A binder for this site on the peptidase A2 domain-containing protein from unclassified Candidatus Peregrinibacteria faces a mixed chemical problem. It must cover aromatic and aliphatic side chains displayed on strands, while accommodating nearby charges and loops rich in serine, threonine and glycine.

Target sequence: MIVFPYIEFLGLAEERVFRPMIPVTFKANGKIFKSYALIDSGADYSILPIEIAGKFKLDLASQPQYRILGAGGNSFTIYKSSVEIEHIIKKSGFREIKWKSIVFFAESGSTILLGQNGFLNRFKVILNGKNKEVEIAQ

Starting minibinder, 73 residues: SAFEIIDELGKLLKSGKMTAEEIKKVLEKRQNDPLFAFVLDILDDEDDDYVQDLLLFFEIMESFENGKFFFFH

Predicted structure:
Amino acid sequence: MIVFPYIEFLGLAEERVFRPMIPVTFKANGKIFKSYALIDSGADYSILPIEIAGKFKLDLASQPQYRILGAGGNSFTIYKSSVEIEHIIKKSGFREIKWKSIVFFAESGSTILLGQNGFLNRFKVILNGKNKEVEIAQ
Amino acid sequence: SAFEIIDELGKLLKSGKMTAEEIKKVLEKRQNDPLFAFVLDILDDEDDDYVQDLLLFFEIMESFENGKFFFFH
């Protein structure tokens, strides 16, 4: 079981806010991109910024596109990935977790979400808000 | 916090007031924080586009700072 601490942010009222974010390496077409991603049980799918599709040289022109609702009722366009994207979760001293899944690329926003389909449905994931820790097991 | 430092470094890089090499030197002299170590790992990649990767990473982390939350159906 890999354990990651929550990430501390400064909230709107200058209070400390802790979020369940984990480091992930994404890989496709021999290219990698490393970032933290937010674990989001309210997301049906994992979402990546469309700039990452550009880095991976993915052709999304013929892919299905959809309008989806974000927080606050705003909508934006997402594109289904043309290939499965490799996900790698690693931490020194722990066995690496690696899998491939389809993600969606968002035209607007610069966020990375790990959702139900492609992440939360595949692993035992514990969001321990009291201890500010994410625990992940296969 | 480490995130506040990362956010400021990202702004300095974007504006051209700091280089990626200067950011590396600053972070190497700081305490071992998982977020700082993660940024240093990006900087040590042999990818030709590591500065673009770093700029995108900072932009992603900034989006989280603004308190934007998403849920999708």
């Amino acid at each position: 079981m890999i354990v990651f601490p929550y990430i501390e942010f400064l909230g709107l009222a200058e209070e400390r806010v802790f979020r369940p974010m984990i480091p992930v390496t994404f890989k496709a077409n021999g290219k990698i991109f490393k970032s933290y991603a937010l674990i989001d049980s309210g997301a049906d799918y994992s979402i990546l910024p469309i700039e990452i599709a550009g880095k991976f040289k993915l052709d999304l022109a013929s892919q299905p596109q959809y309008r989806i609702l974000g927080a606050g009722g705003n909508s934006f366009t997402i594109y289904k990935s043309s290939v499965e994207i490799e996900h790698i979760i690693k931490k020194s001293g722990f066995r690496e977790i690696k899998w491939k899944s389809i993600v969606f690329f968002a035209e607007s926003g610069s966020t990375i979400l790990l959702g139900q389909n492609g992440f939360l449905n595949r692993f035992k994931v514990i969001l321990n808000g009291k201890n500010k820790e994410v625990e992940i097991a296969q | 916090s480490a995130f506040e430092i990362i956010d400021e470094l990202g702004k300095l890089l974007k504006s051209g007031k700091m280089t990626a090499e200067e950011i590396k030197k600053v972070l190497e002299k700081r305490q071992n924080d998982p977020l700082f170590a993660f940024v240093l790992d990006i900087l040590d990649d042999e990818d030709d586009d590591y500065v673009q990767d770093l700029l995108l990473f900072f932009e992603i982390m900034e989006s989280f700072e603004n308190g934007k939350f998403f849920f999708f159906h």

All structures and outcomes here are computed rather than measured, with each effect reflecting how a predicted interface is rated. Each variant adds its replacements to the running best and is compared with it. Residues belong to the binder unless marked as the target's.

## Variant 1

With F57D/E59G/S63D, predicted affinity decreases sharply. In the starting design's fourth helix, F57 rests against target S35, S63 hydrogen-bonds to the backbone of target S110, and E59 grazes that same serine. The variant cannot be placed reliably, so its contacts are unknown. Two carboxylates facing the target and a helix-weakening glycine are all plausible costs.

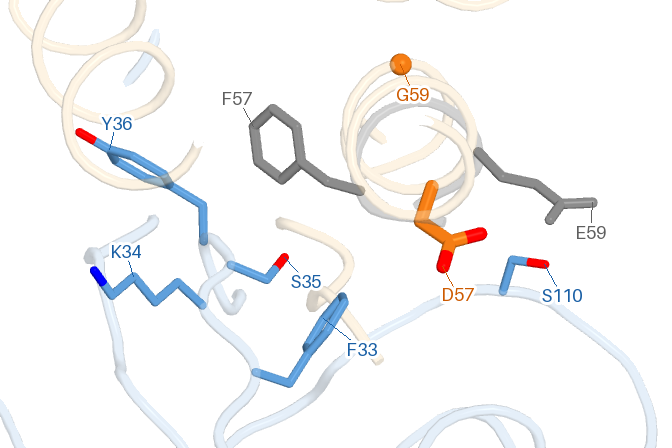
F57D and E59G laid onto the earlier design's pose near target S35 and S110, with old side chains gray, new ones orange and target residues blue. Only one of the repeated predictions is pictured each time, with dashes for its possible hydrogen bonds; the text counts only contacts that most of the models share.

## Variant 2

D47T/E65Q/F71K improves predicted binding. Q65, in helix 4, keeps its predecessor's contact with target F9, reaches target L10 and hydrogen-bonds to its backbone. Elsewhere, F57 gains target Y36 and E59 bonds to target S110.

These gains apparently outweigh the losses, which include the salt bridge from loop residue D47 to target K55 and the packing of F71 against target G42 and A71. The new amide, which can donate a hydrogen bond where glutamate cannot, may contribute, but it is not tested alone. All three replacements carry forward.

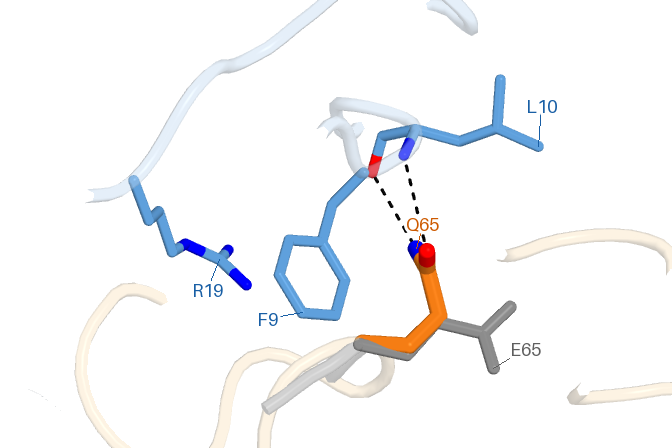
E65Q beside target F9, L10 and R19.

## Variant 3

The predicted effect of E59F/K68A/K71S is strongly negative. F59 still lies against target S110 but cannot hydrogen-bond to it. In helix 5, A68 brushes target T111 and S71 gains a bond to the backbone of target G42. A phenyl ring may suit the polar loop poorly, though these contacts hardly explain so large a drop.

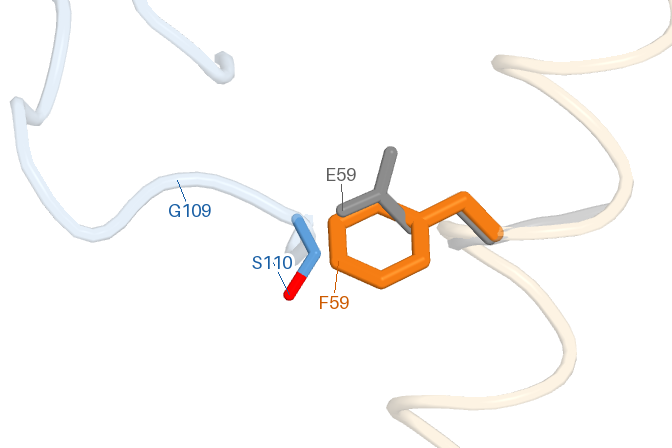
E59F next to target G109 and S110.

## Variant 4

I60P/F64L/F69L is expected to give a much weaker binder. I60 nestles among target F33, P49, S110 and I112, of which proline retains only the last. Proline also lacks a backbone amide hydrogen and probably distorts helix 4. L64 keeps most of the phenylalanine's contacts but loses target L38, while position 69 remains marginal.

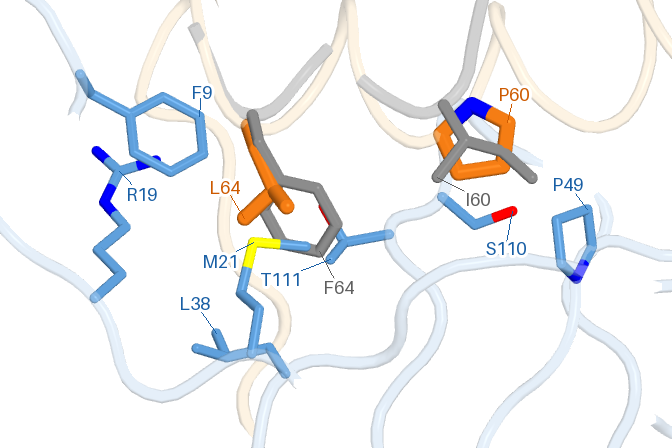
F64L and I60P among target F9, M21, L38, P49 and S110.

## Variant 5

Predicted binding is reduced by E59R/Q65E/K68R. R59 exchanges the hydrogen bond to target S110 for a salt bridge with target E51, and position 68 still has no lasting partner. Restoring glutamate at 65 removes both the packing and the backbone bond to target L10, consistent with a useful role for the amide.

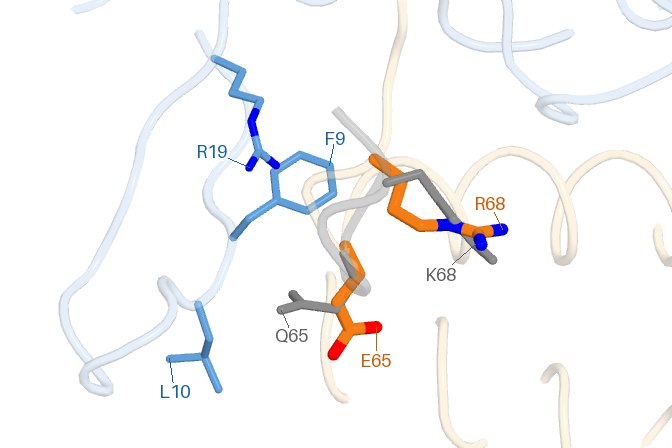
Q65E and K68R, with target F9, L10 and R19.

## Variant 6

S63F/Q65I/F69I has a negative predicted effect. F63 spreads across target G109, S110 and T111, where serine meets only the middle residue, but E59 loses its hold on that loop. I65 keeps target F9 while giving up target L10, and I69 makes no persistent contact. The added hydrophobic bulk does not appear to repay the lost hydrogen bonds.

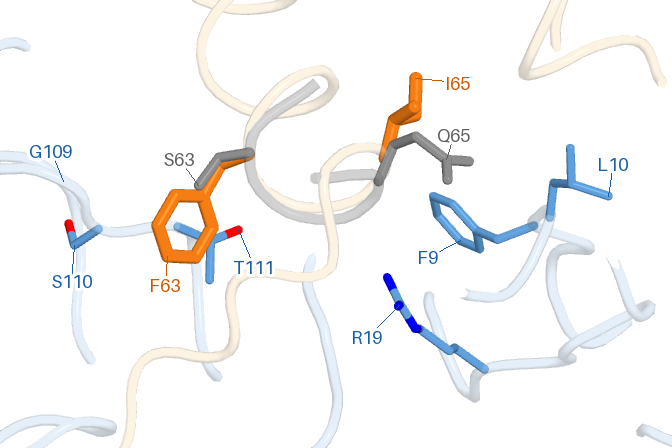
Q65I and S63F near target F9, L10, G109, S110 and T111.

## Variant 7

With E4D/L56I/M61S, predicted binding is greatly reduced. M61, in helix 4, covers target F9 and M21, whereas the small, polar serine holds neither, probably leaving that nonpolar patch underfilled. The shorter D4 in helix 1 only skims target L10. I56 preserves the leucine's contacts with target F33 and E51.

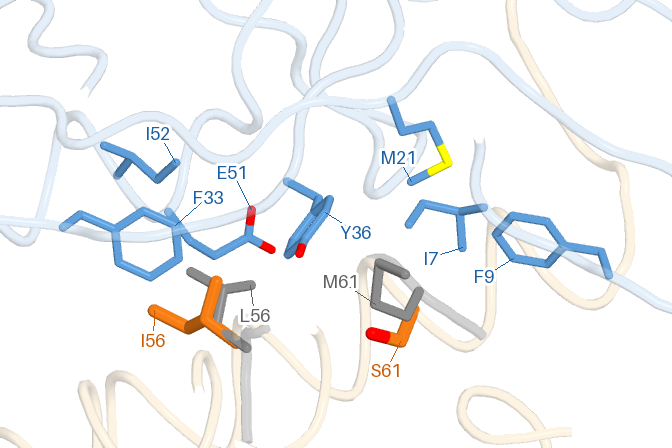
L56I and M61S facing target F9, M21, F33 and E51.

## Variant 8

F3L/F38L/D53E leaves predicted binding essentially unchanged. L3 still meets target F9, and E53 maintains the salt bridge to target K55. In helix 3, L38 keeps target S35 and Y36 but loses target P23 and K34. New contacts from P34 and L35 to target I7 may compensate. The running best stays as it is.

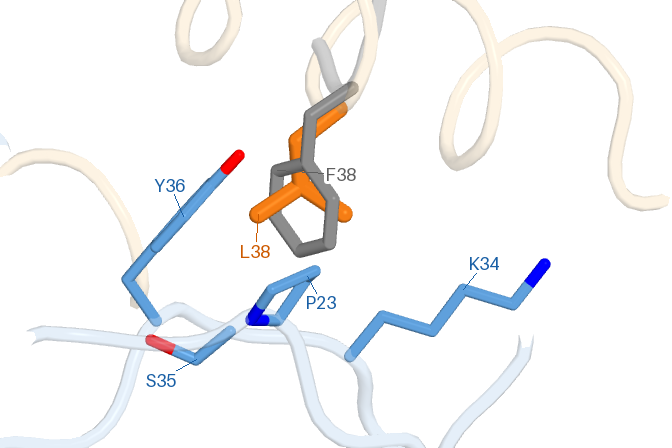
F38L against target P23, K34, S35 and Y36.

## Variant 9

For F3L/I42E/F57Q, predicted affinity decreases steeply, and no reliable pose emerges. In the running best, I42 leans on target K34, and F57 on target S35 and Y36. Since F3L is tolerated in variant 8, the likelier cause is making one or both of these hydrophobic positions polar.

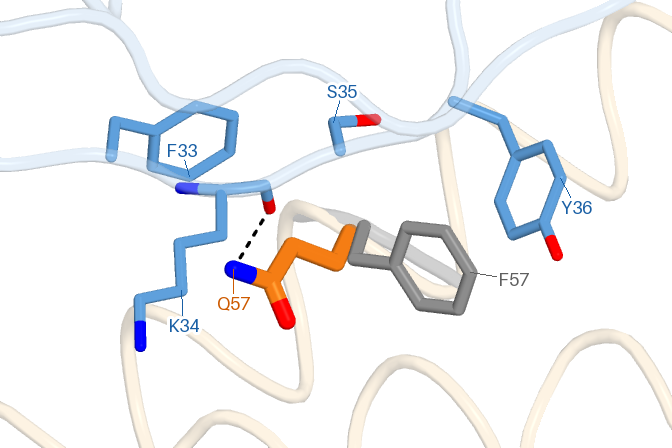
F57Q beside target F33, K34, S35 and Y36.

## Variant 10

L35Y/E59S/I60M is expected to be a far weaker binder. Y35 meets target Y36 as leucine does, but the short S59 loses target S110. M60 stays in the isoleucine's pocket, trading target S110 for target T111. Loosening the grip on the serine from two positions may matter, as may methionine's greater flexibility.

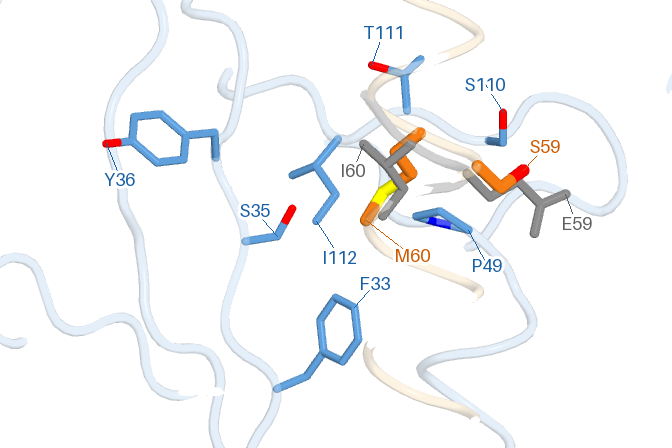
I60M and E59S near target F33, P49, S110, T111 and I112.

## Variant 11

Predicted affinity increases with N32S/E59K/K68E. K59 gives up the hydrogen bond to target S110 but still lies against it, and forms a salt bridge with target E51. Arginine in variant 5 makes that bridge without the packing, and alongside the loss of Q65, which may explain the difference.

E68 lightly touches the target's G109–T111 loop, K71 gains a hydrogen bond to target S108, and loop position 32 still has no regular partner. This variant becomes the running best.

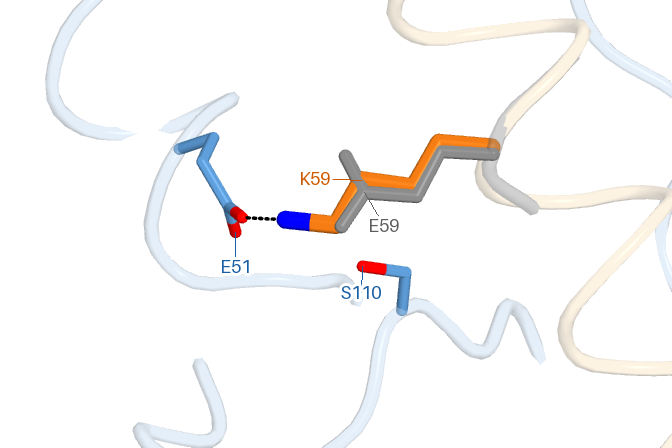
E59K with target E51 and S110.

## Variant 12

I42M/F64Y/H73Q reduces predicted binding. Y64 keeps the phenylalanine's contacts and adds hydrogen bonds to the backbone of target L38 and I112. However, Q73 loses the terminal histidine's contacts with target D40 and G42, including a hydrogen bond, and M42 scarcely reaches target K34. A buried hydroxyl must shed water, so its new bonds may offer too little to offset these losses.

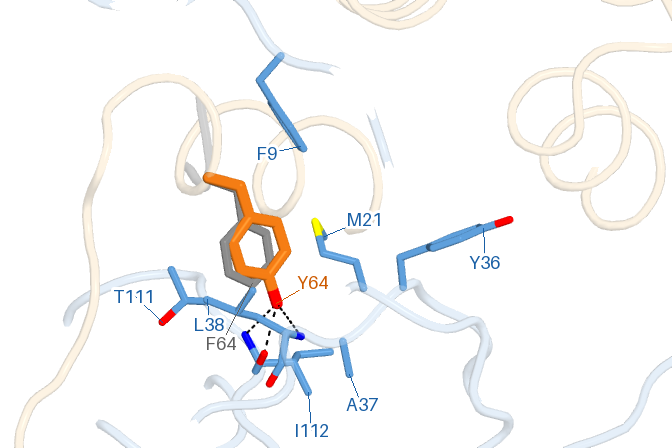
F64Y surrounded by target F9, M21, L38, T111 and I112.

## Variant 13

F38Y/I42L/D53E has a large negative predicted effect. Y38 gains a bond to the backbone of target S35 but leaves target K34, which L42 still touches. E53 keeps its bridge to target K55 and loses target F33. Two neighboring salt bridges also vanish, from D41 to target K34 and from D49 to target K55, suggesting that even conservative replacements can unsettle this charged edge.

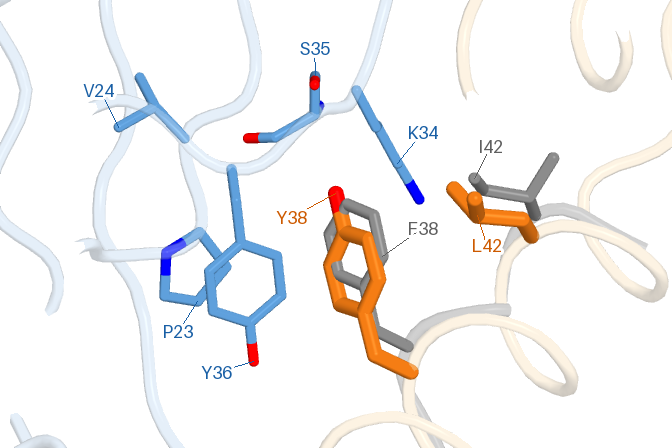
F38Y and I42L alongside target P23, K34, S35 and Y36.

## Variant 14

With E4L/F38K/K59L, predicted affinity decreases greatly. The complex is too uncertain to show new contacts. F38 normally spans target P23, K34, S35 and Y36, so lysine would put a positive charge beside a target lysine. L59 cannot pair with target E51, and the fate of position 4's contact with target L10 is unknown.

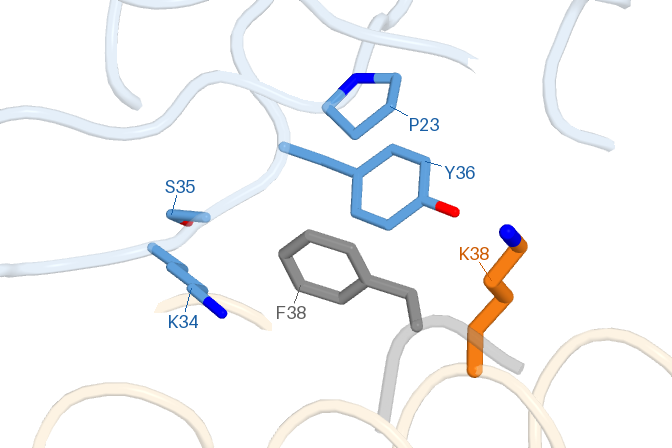
F38K near target P23, K34, S35 and Y36.

## Variant 15

E4R/L56S/Q65T is expected to be a weaker binder. S56 retains target F33 but loses the leucine's contact with target E51. T65 forfeits the backbone bond to target L10, and R4 only grazes that residue, where glutamate packs against it. Threonine is polar but probably too short to stand in for glutamine.

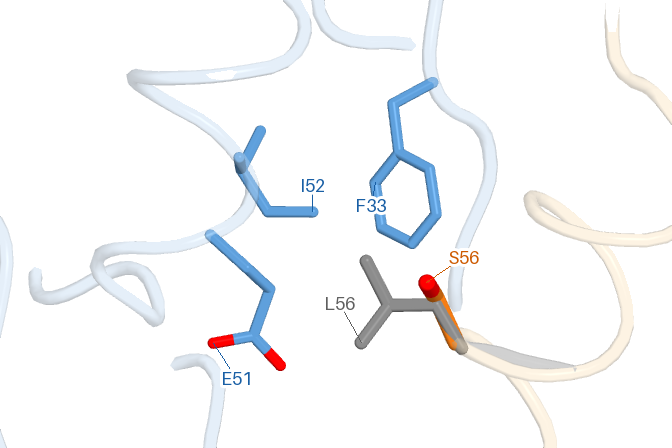
L56S beside target F33, E51 and I52.

## Variant 16

The predicted effect of D49I/Q65L/F70N is markedly negative. I49 removes a loop salt bridge to target K55, L65 loses target L10, and N70 drops a faint contact with target A71. M61 also shifts from target F9 and M21 to target Y36, so lost polar pairings and disturbed packing may both contribute.

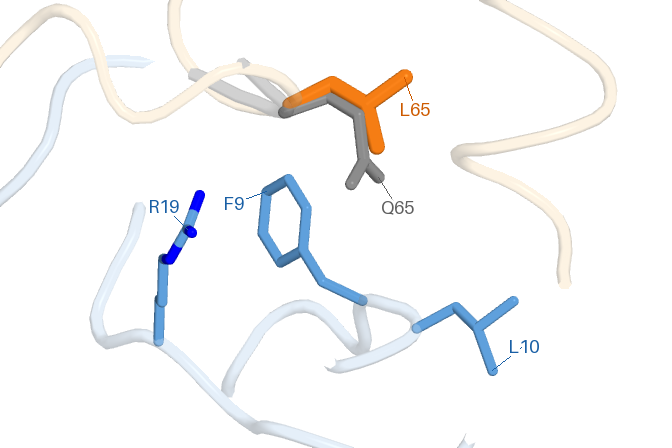
Q65L next to target F9, L10 and R19.

## Variant 17

D41Y/F57Y/M61E strongly reduces predicted binding and yields no trustworthy pose. Tyrosine cannot reproduce the salt bridge from D41 to target K34, and Y57 adds a hydroxyl to the ring that meets target S35 and Y36. E61 would bring a charge against target F9 and M21, probably a costly mismatch.

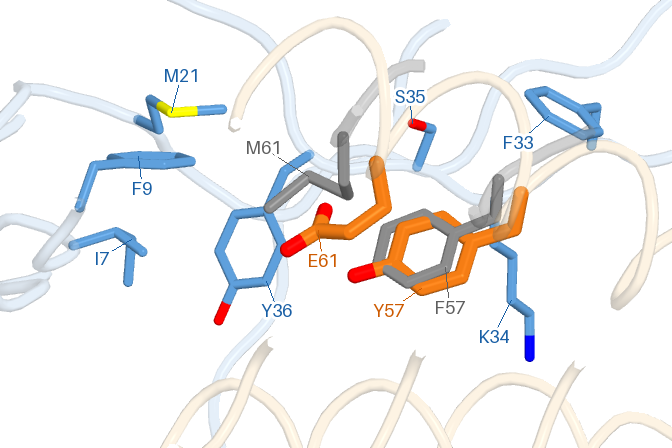
F57Y and M61E with target F9, M21, S35 and Y36.

## Variant 18

With F58V/E62R/F64V, predicted affinity increases. V64 keeps only target F9 and M21, giving up target L38, T111 and I112 and a backbone hydrogen bond with target R19. Positions 58 and 62 have no consistent target contact before or after. M61 gains target Y36 and K71 bonds to the backbone of target S108, but the contacts do not clearly explain the gain. All three replacements are kept.

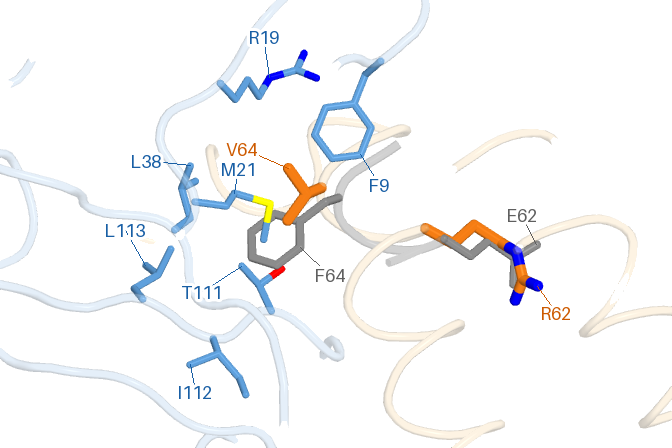
F64V and E62R, with target F9, R19, M21, L38 and T111.

## The resulting design

Variant 18 is the overall best and is expected to be a much stronger binder than the start. It carries N32S/D47T/F58V/E59K/E62R/F64V/E65Q/K68E/F71K.

Final sequence: SAFEIIDELGKLLKSGKMTAEEIKKVLEKRQSDPLFAFVLDILDDETDDYVQDLLLFVKIMRSVQNGEFFKFH

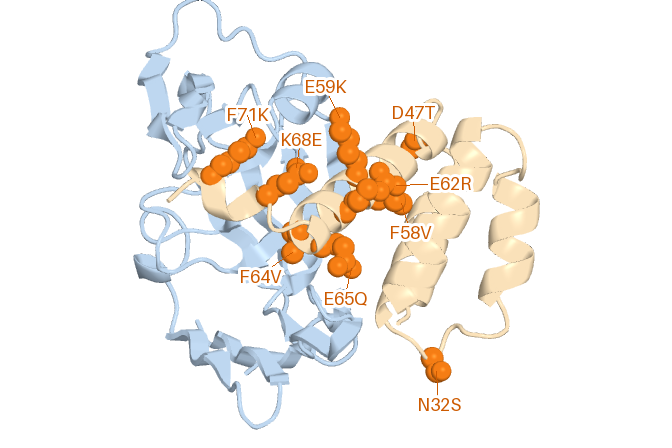
The final complex, with the target pale blue, the binder pale orange and side chains that differ from the start as orange spheres.

## What this target wants

Because replacements come in groups, preferences at single positions are inferences. The predictions favor a hydrophobic face on helix 4: L56 and I60 around target F33, F57 on target S35 and Y36, and M61 and V64 over target F9 and M21. Position 64 need not be aromatic. F38 extends this surface from helix 3, where leucine also appears tolerable, and F72 reaches target I47, F76, A106 and L113 from helix 5.

Around that core, the predictions favor polar side chains with the reach to meet a specific partner. These are Q65 for the backbone of target L10, K59 for target E51, K71 for target S108 and H73 for target D40. Acidic D41 and D45 pair with target K34, and D53 with target K55.

The predictions disfavor polar or charged residues at 57 and 61, lysine or tyrosine at 38, proline or methionine at 60, and loss of the glutamine at 65. An added hydrogen bond or a larger side chain is no assurance of higher predicted affinity when neighboring contacts are lost.